Side-chain recognition in a minibinder designed against a Saccharothrix immunity protein

The target was immunity protein 10 of a polymorphic toxin system from Saccharothrix, or possibly one domain of it. Its site combined a helical patch (Q47, E48, R50 and L51, flanked by loop residues E45 and M53), a strand surface (including Q38, C57, S64 and Y66) and an acidic stretch from D16 to E18.

Target sequence: MVEVTARYFRFVEDEDDEVLEAGFAETEDGTGFVLLIQRSLYEPEEQEVRLGMDTYCLVSGGQSIYGGLRRAIRLDQGLDLTLSSEAAELLELPVDLQVRLDGQVAAAAEVLDALPRIVMWGREEERPELLGFDDGRSQDRPT

Starting binder sequence: MRIVDVVLEDNRGIEYAFSVVVYEDDTLQEAVDKLFYKIEKAIEKAKEAGGTLVPPPSKLRRLLKELE

Folding the sequences together gives this model.
């Protein structure tokens, strides 16, 4: 069981590049732990589908793989991830990764709230099991 | 005509560079087809050399925009 720490969080909806990105990083300059999860906002080209690029993409340490997230568990101050063995090997991450969320609570929440929108898109066989992302809470709080 | 220069990097840091020539009478789909033909060749070259070339969505989108 390996634990990493994320202190910097960013969610980007890039309308110019038509990409969604959820980012977790240990340091501001990208040394140490980094994980980005991207998906396109446009309909993939036929060639992209043929190449398996019709799902989210995991990016860490200059390595990329489409798909490969099997489970994500949202905890109060943590995010537990289970990767396919193939994704873990390529990204040089453990199959079971505990991400300790040690940064701005609102920024972390923004990224975690967006994560289902990113990973539950595209090929169904790559969509992970999500736990704790919809735990009975709703938007019924007064606004 | 215009030339779109592309550089892709595999998991070992090796660069694969090529150009896509886009003529005035090319449709967008014709230009996209040219781009992906060369991307597929770069992926094959990386695999033959023992690497893995996987361009993420942000990279692909920027390339597609240059073809417009």

The 68-residue binder laid its first helix against the helical patch, a connecting loop along the strands, and its second helix across the strands toward the acidic stretch. All structures and effects on binding described here were computed, judged from a model's assessment of the predicted interface, and none was measured. Each variant carried mutations in the binder and was compared with the template, the best design up to that point.

R61→N, in the second helix, improved predicted binding. The arginine had formed a salt bridge with target E18. Asparagine instead hydrogen-bonded to the backbone of target D17 and E18 and to Y42, suggesting that a short amide fitted this edge better than a long cation. The variant became the template.

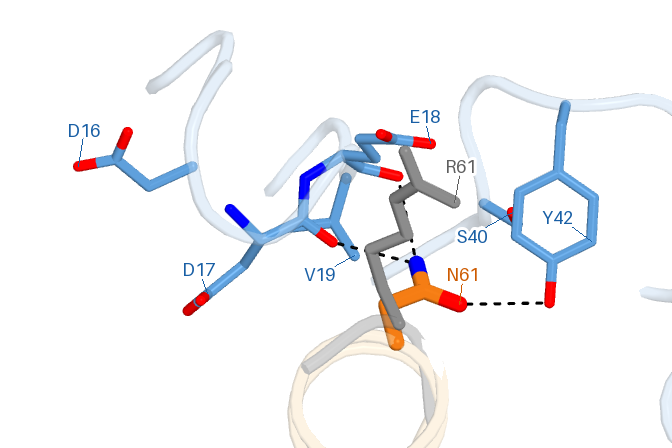
R61→N beside target D17, E18 and Y42, with the old side chain in gray, the new one in orange and target residues in blue. These views use one predicted model apiece and draw its polar contacts as dashes; the text counts only contacts that most of the models share.

A17→P + V32→K + D33→S outperformed the template in silico. Strand position 17 had no steady target contact before or after. In the first helix, V32 had only grazed target Q47, whereas lysine lay against it and formed salt bridges with E45 and E48. Serine hydrogen-bonded to Q47, where the template's aspartate had made no lasting contact. A more positive face plausibly suited these target acids, although the contributions were not separated. All three mutations were retained.

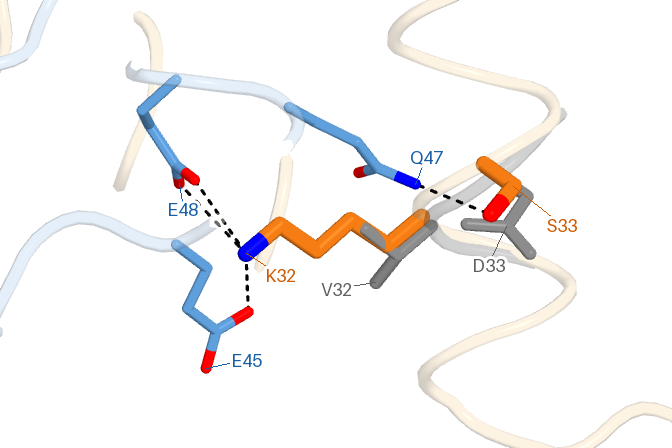
V32→K and D33→S with target E45, Q47 and E48.

L60→V, in the second helix, was predicted to be advantageous and was carried forward. Both side chains rested against target M53. Elsewhere, binder I39 gained contact with target L51, while binder E40 lost its packing there and binder P55 left M53. The smaller residue may have let the helices settle differently, but the contacts offered no clear explanation.

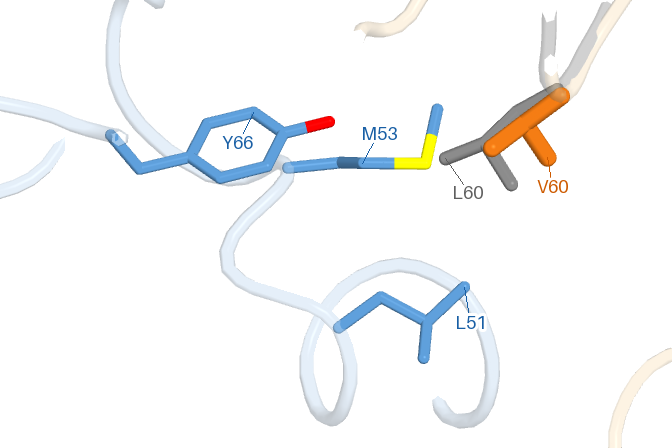
L60→V near target L51, M53 and Y66.

S58→L + K65→R, both in the second helix, greatly reduced predicted binding. Leucine reached target R39 and Y66 and kept the backbone hydrogen bond to Q38, but could not replace the bond made by the serine hydroxyl. Arginine gave up the lysine's hydrogen bond to the target D16 backbone and its salt bridge with E18. The binder shifted, losing the backbone bond from its P55 to target Y66. Crowding at position 58 was a possible cause, though neither mutation was tested alone.

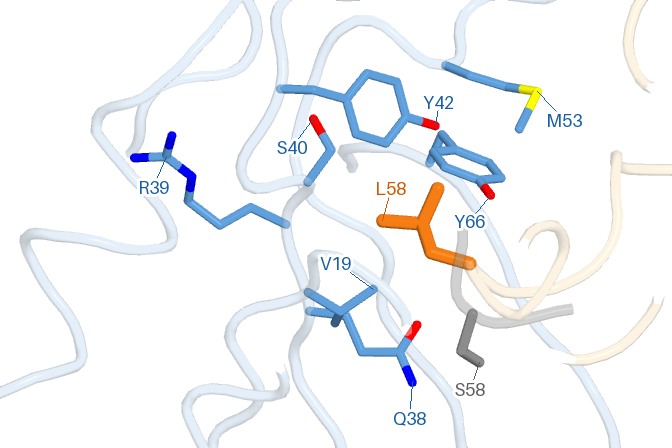
S58→L among target V19, Q38, R39 and Y66.

I43→R, in the first helix, was inferior by the score. Isoleucine had scarcely reached target L51, and arginine hydrogen-bonded to its backbone. However, binder I39 lost contact with L51 and binder S58 with target D17. An exposed hydrogen bond, which competes with water, may have been poor compensation.

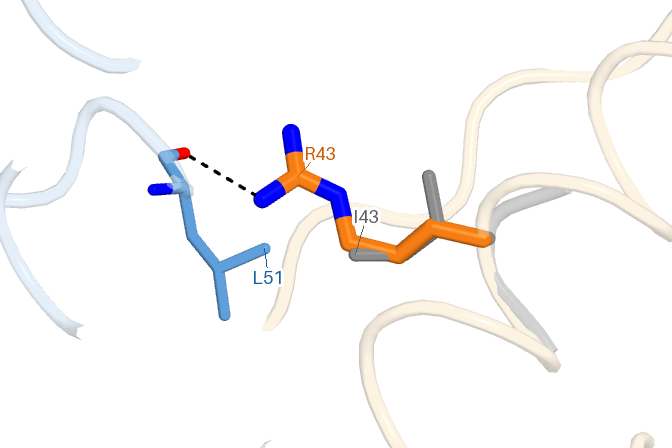
I43→R next to target L51.

F36→L + P55→V was expected to be a stronger binder. In the first helix, leucine kept the phenylalanine's contacts with target Q47 and E48 but not L51. In the loop, valine preserved the backbone hydrogen bond to target Y66. Binder S33 added a backbone bond to Q47, and binder E40 and V54 came against target R50 and I65, respectively, although the K32 salt bridge to target E45 disappeared. The pair perhaps improved the seating of their neighbors, and this variant became the template.

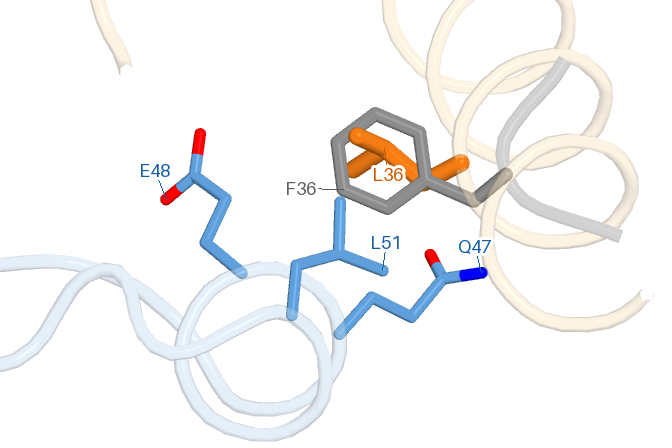
F36→L facing target Q47, E48 and L51.

S33→D underperformed in silico. Restoring this first-helix aspartate removed both the side-chain and backbone hydrogen bonds to target Q47 and put a negative charge near target E45. As a single mutation, it supported the inference that this position favored a neutral hydrogen-bonding group over an acid.

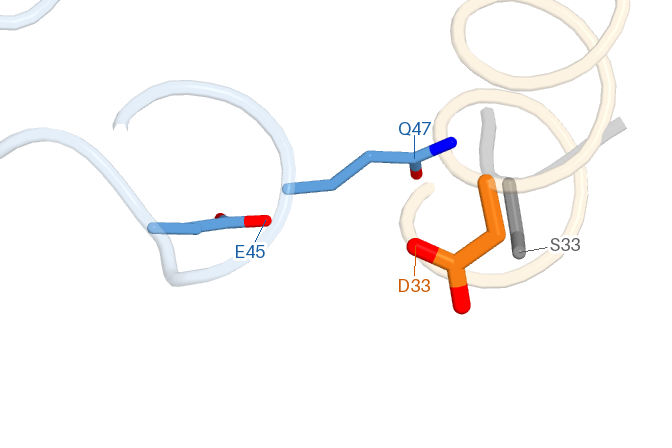
S33→D near target E45 and Q47.

Y37→A + I43→R + V60→L reduced predicted binding. First-helix position 37 remained marginal to target Q47. R43 again bonded to the target L51 backbone while binder I39 lost its hold on that residue, and L60 only brushed target M53, against which valine had fitted. Both R43 and L60 had already fared worse in single comparisons, so the effect of the alanine could not be judged.

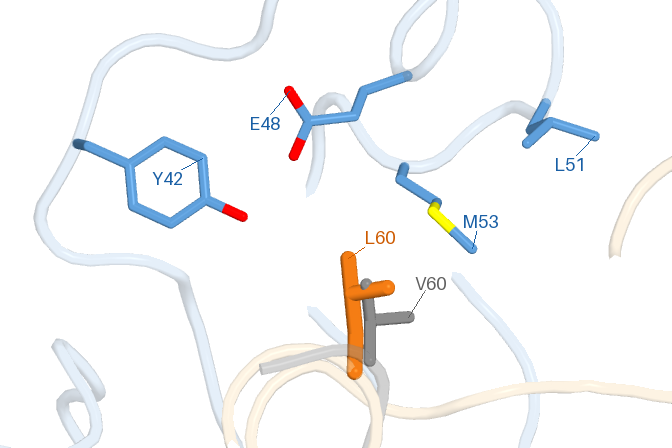
V60→L near target Y42, E48, L51 and M53.

V54→T + P56→S, both in the loop, was predicted to be damaging. Threonine hydrogen-bonded to the target S64 backbone but lost the valine's contact with I65. Serine made only glancing contacts where proline had rested on S64, and binder P57 parted from target V19. A more polar, flexible loop may have suited the strand surface less well.

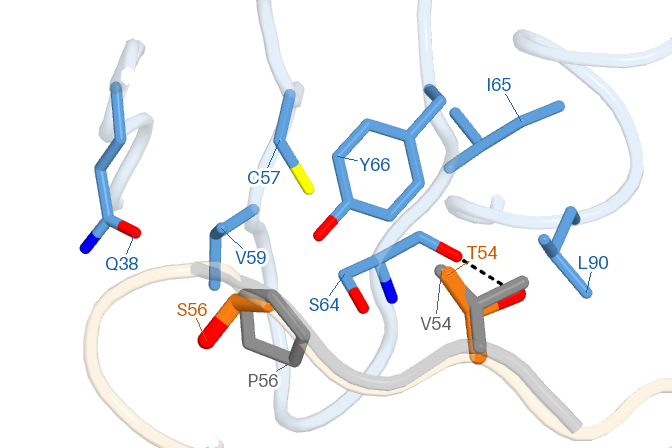
V54→T and P56→S over target C57, S64, I65 and Y66.

V54→T alone was also inferior by the score. Threonine kept the contacts with target S64, I65 and Y66 and added the backbone bond to S64, yet binder I39, E40 and V60 lost packing around the helical patch. Since threonine and valine are similar in shape, the cost may have lain in partly burying a hydroxyl.

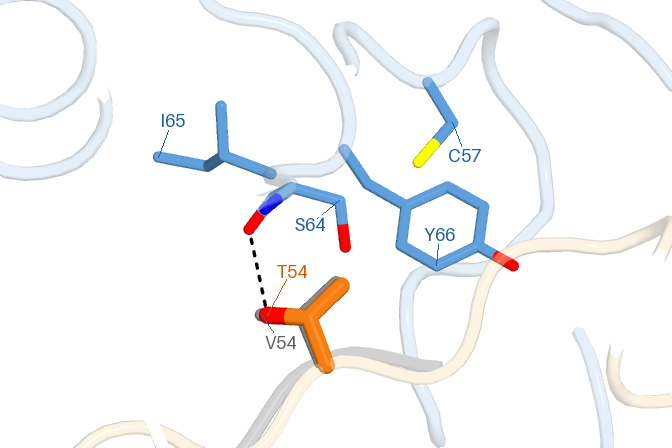
V54→T against target S64, I65 and Y66.

I14→T + I43→R + P56→S was expected to be a weaker binder. Strand position 14 had no steady target contact in either form. R43 bonded to the target L51 backbone as before, while S56 lost the proline's fit against target S64 and binder V54 withdrew from target I65. The loop seemed to have loosened, but the arginine alone could have accounted for the decline.

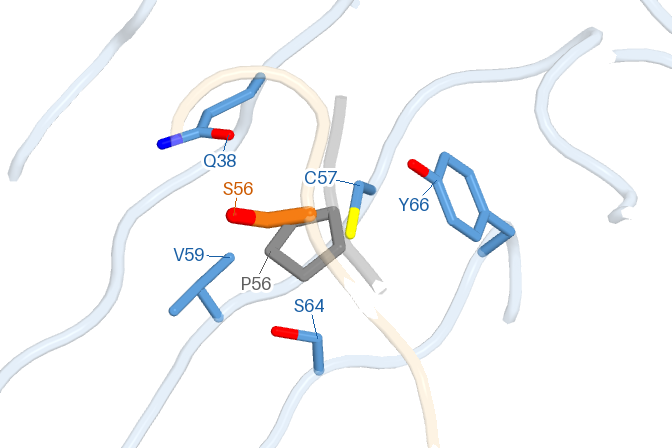
P56→S near target Q38, C57, S64 and Y66.

K59→E, in the second helix, reduced predicted binding. Neither residue touched the target steadily, so direct contacts did not explain the result. Binder I39, E40 and V60 lost packing while binder L36 gained some. Reversing a charge near a largely acidic site may have been unfavorable even at a distance.

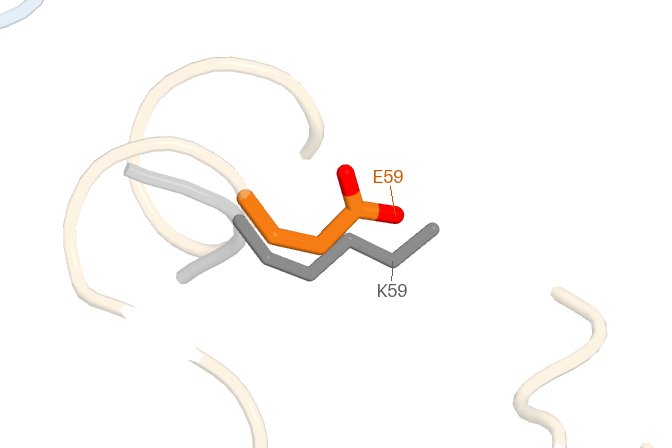
K59→E, with no target residue close enough to be drawn.

E40→F, in the first helix, underperformed by a wide margin in silico. Glutamate had lain against target R50 and L51 and formed a salt bridge with R50. Phenylalanine retained only the L51 contact. This single mutation strongly suggested that pairing with the target arginine was worth more than extra hydrophobic surface.

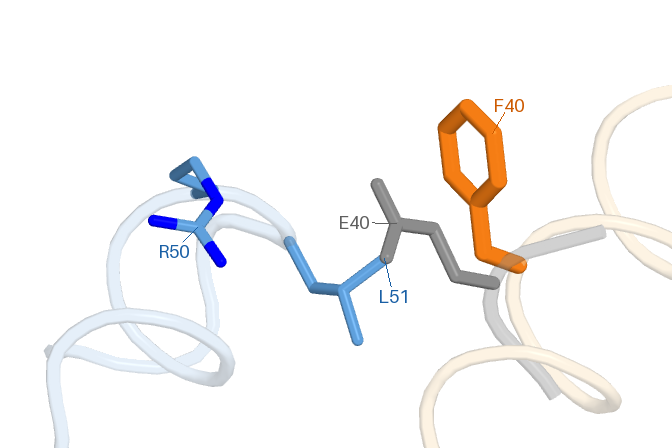
E40→F beside target R50 and L51.

L36→T + P56→I was predicted to be damaging. In the first helix, the shorter threonine reached target Q47 but no longer E48, and binder S33 lost its backbone bond to Q47. In the loop, isoleucine touched target C57 in place of S64. Either the reduced reach or the loss of proline's rigidity could have been responsible.

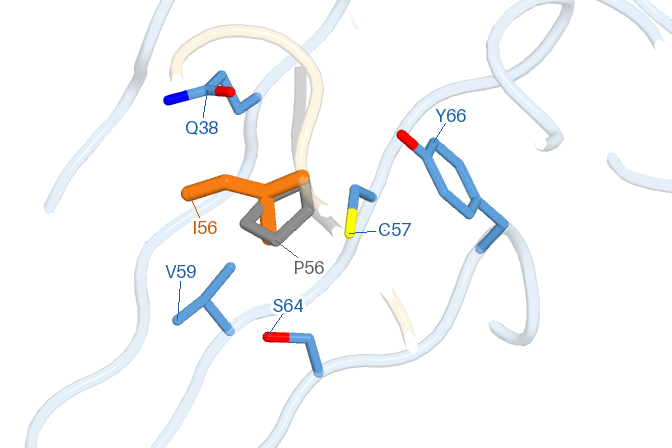
P56→I near target C57, S64 and Y66.

L36→F + V60→L + N61→R, which restored three starting residues across the two helices, was inferior by the score. F36 touched target Q47 and E48 as leucine had, while L60 met E48 instead of M53. R61 recovered the salt bridge with target E18 but surrendered the hydrogen bond to the D17 backbone. The result agreed with the earlier preference for smaller residues here, without apportioning the loss.

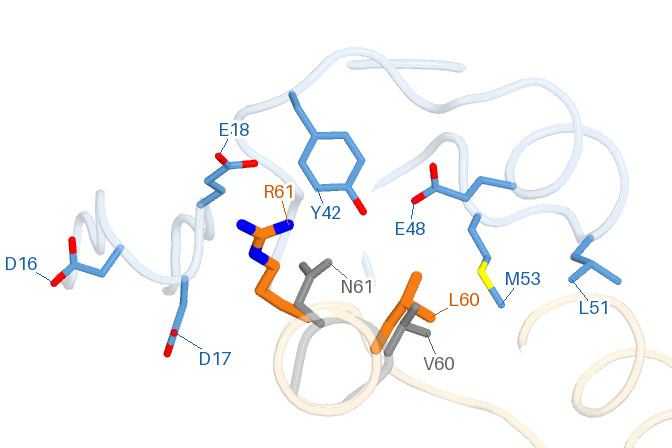
N61→R and V60→L with target D17, E18, E48 and M53.

R62→N, in the second helix, was expected to weaken binding. Arginine had lain against target D17 and formed a salt bridge with it, whereas asparagine made no steady contact. Unlike its neighbor at 61, this position appeared to need length and positive charge.

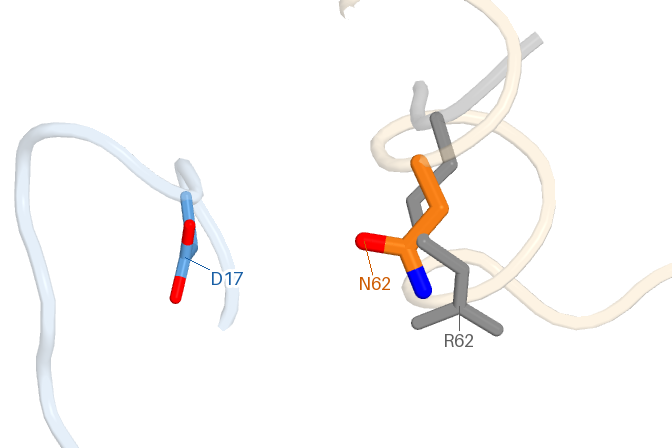
R62→N near target D17.

A49→R was predicted to be tolerated, with essentially no change. Neither side chain at this first-helix position engaged the target, so the added charge apparently had no partner. The template was kept.

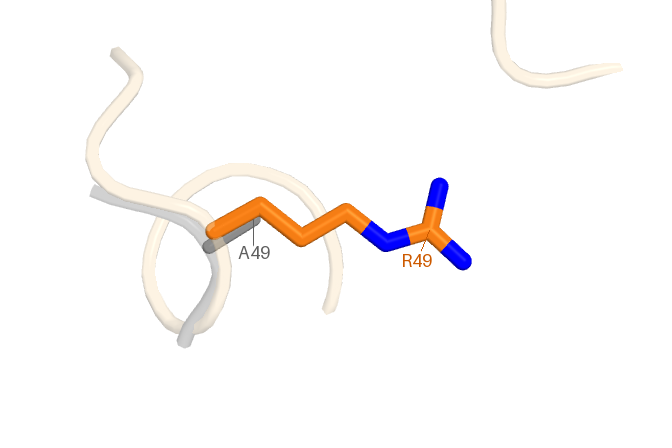
A49→R, with no target residue near enough to be shown.

S33→G + I43→L + S58→E sharply reduced predicted binding. In the first helix, glycine kept only the backbone bond to target Q47, and L43 remained peripheral to target L51. In the second, glutamate preserved the hydrogen bonds to target Q38 but lost the serine's packing against D17 and V19 and brought its charge near D17 and E21. Repulsion was a likely contributor, alongside the lost hydroxyl at 33 and glycine's low helix propensity.

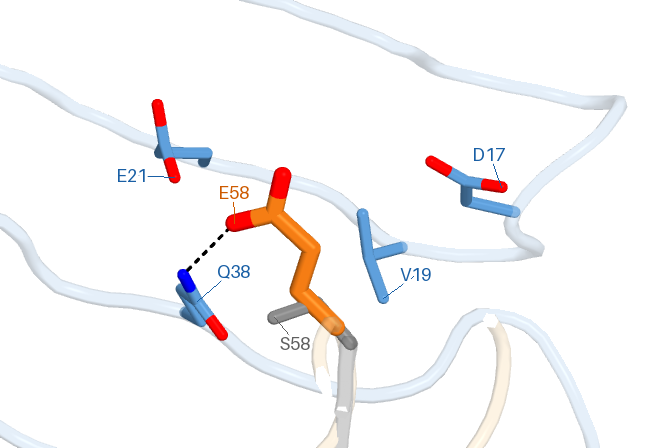
S58→E among target D17, V19, E21 and Q38.

The best design overall was the sixth variant, carrying A17→P + V32→K + D33→S + F36→L + P55→V + L60→V + R61→N. It far outperformed the starting design in silico, and its interface was predicted with confidence.

Final binder sequence: MRIVDVVLEDNRGIEYPFSVVVYEDDTLQEAKSKLLYKIEKAIEKAKEAGGTLVVPPSKVNRLLKELE

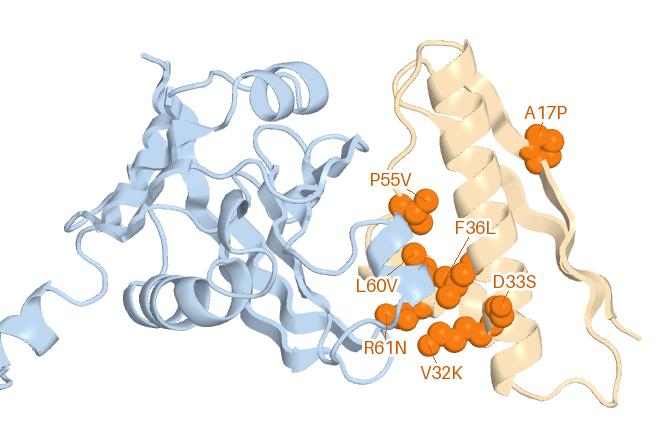
The final complex, with the target in pale blue, the binder in pale orange and side chains differing from the start as orange spheres.

At the target's helical patch, the predictions favored an acid at binder position 40 to pair with R50 and a small hydroxyl at 33 to bond with Q47. Lysine at 32, facing target E48, and leucine at 36 belonged to favored combinations but were not tested singly. Over the strands, the preferred binder kept nonpolar V54, a backbone bond from position 55 to target Y66, and P56 and P57, with a compact valine at 60 against target M53. Toward the acidic stretch, it offered a small serine at 58 for target Q38, a short amide at 61 for the D17 backbone, a long cation at 62 for the D17 side chain, and K65 beside D16.

The predictions disfavored acids at binder positions 33 and 59, an aromatic in place of E40, arginine at 43 and threonine at 54. Variants that enlarged S58 or replaced P56 also fared worse, always in company with other mutations. An added hydrogen bond or salt bridge was not enough in itself, and the favored side chains were generally those that matched the local charge while leaving the surrounding packing intact.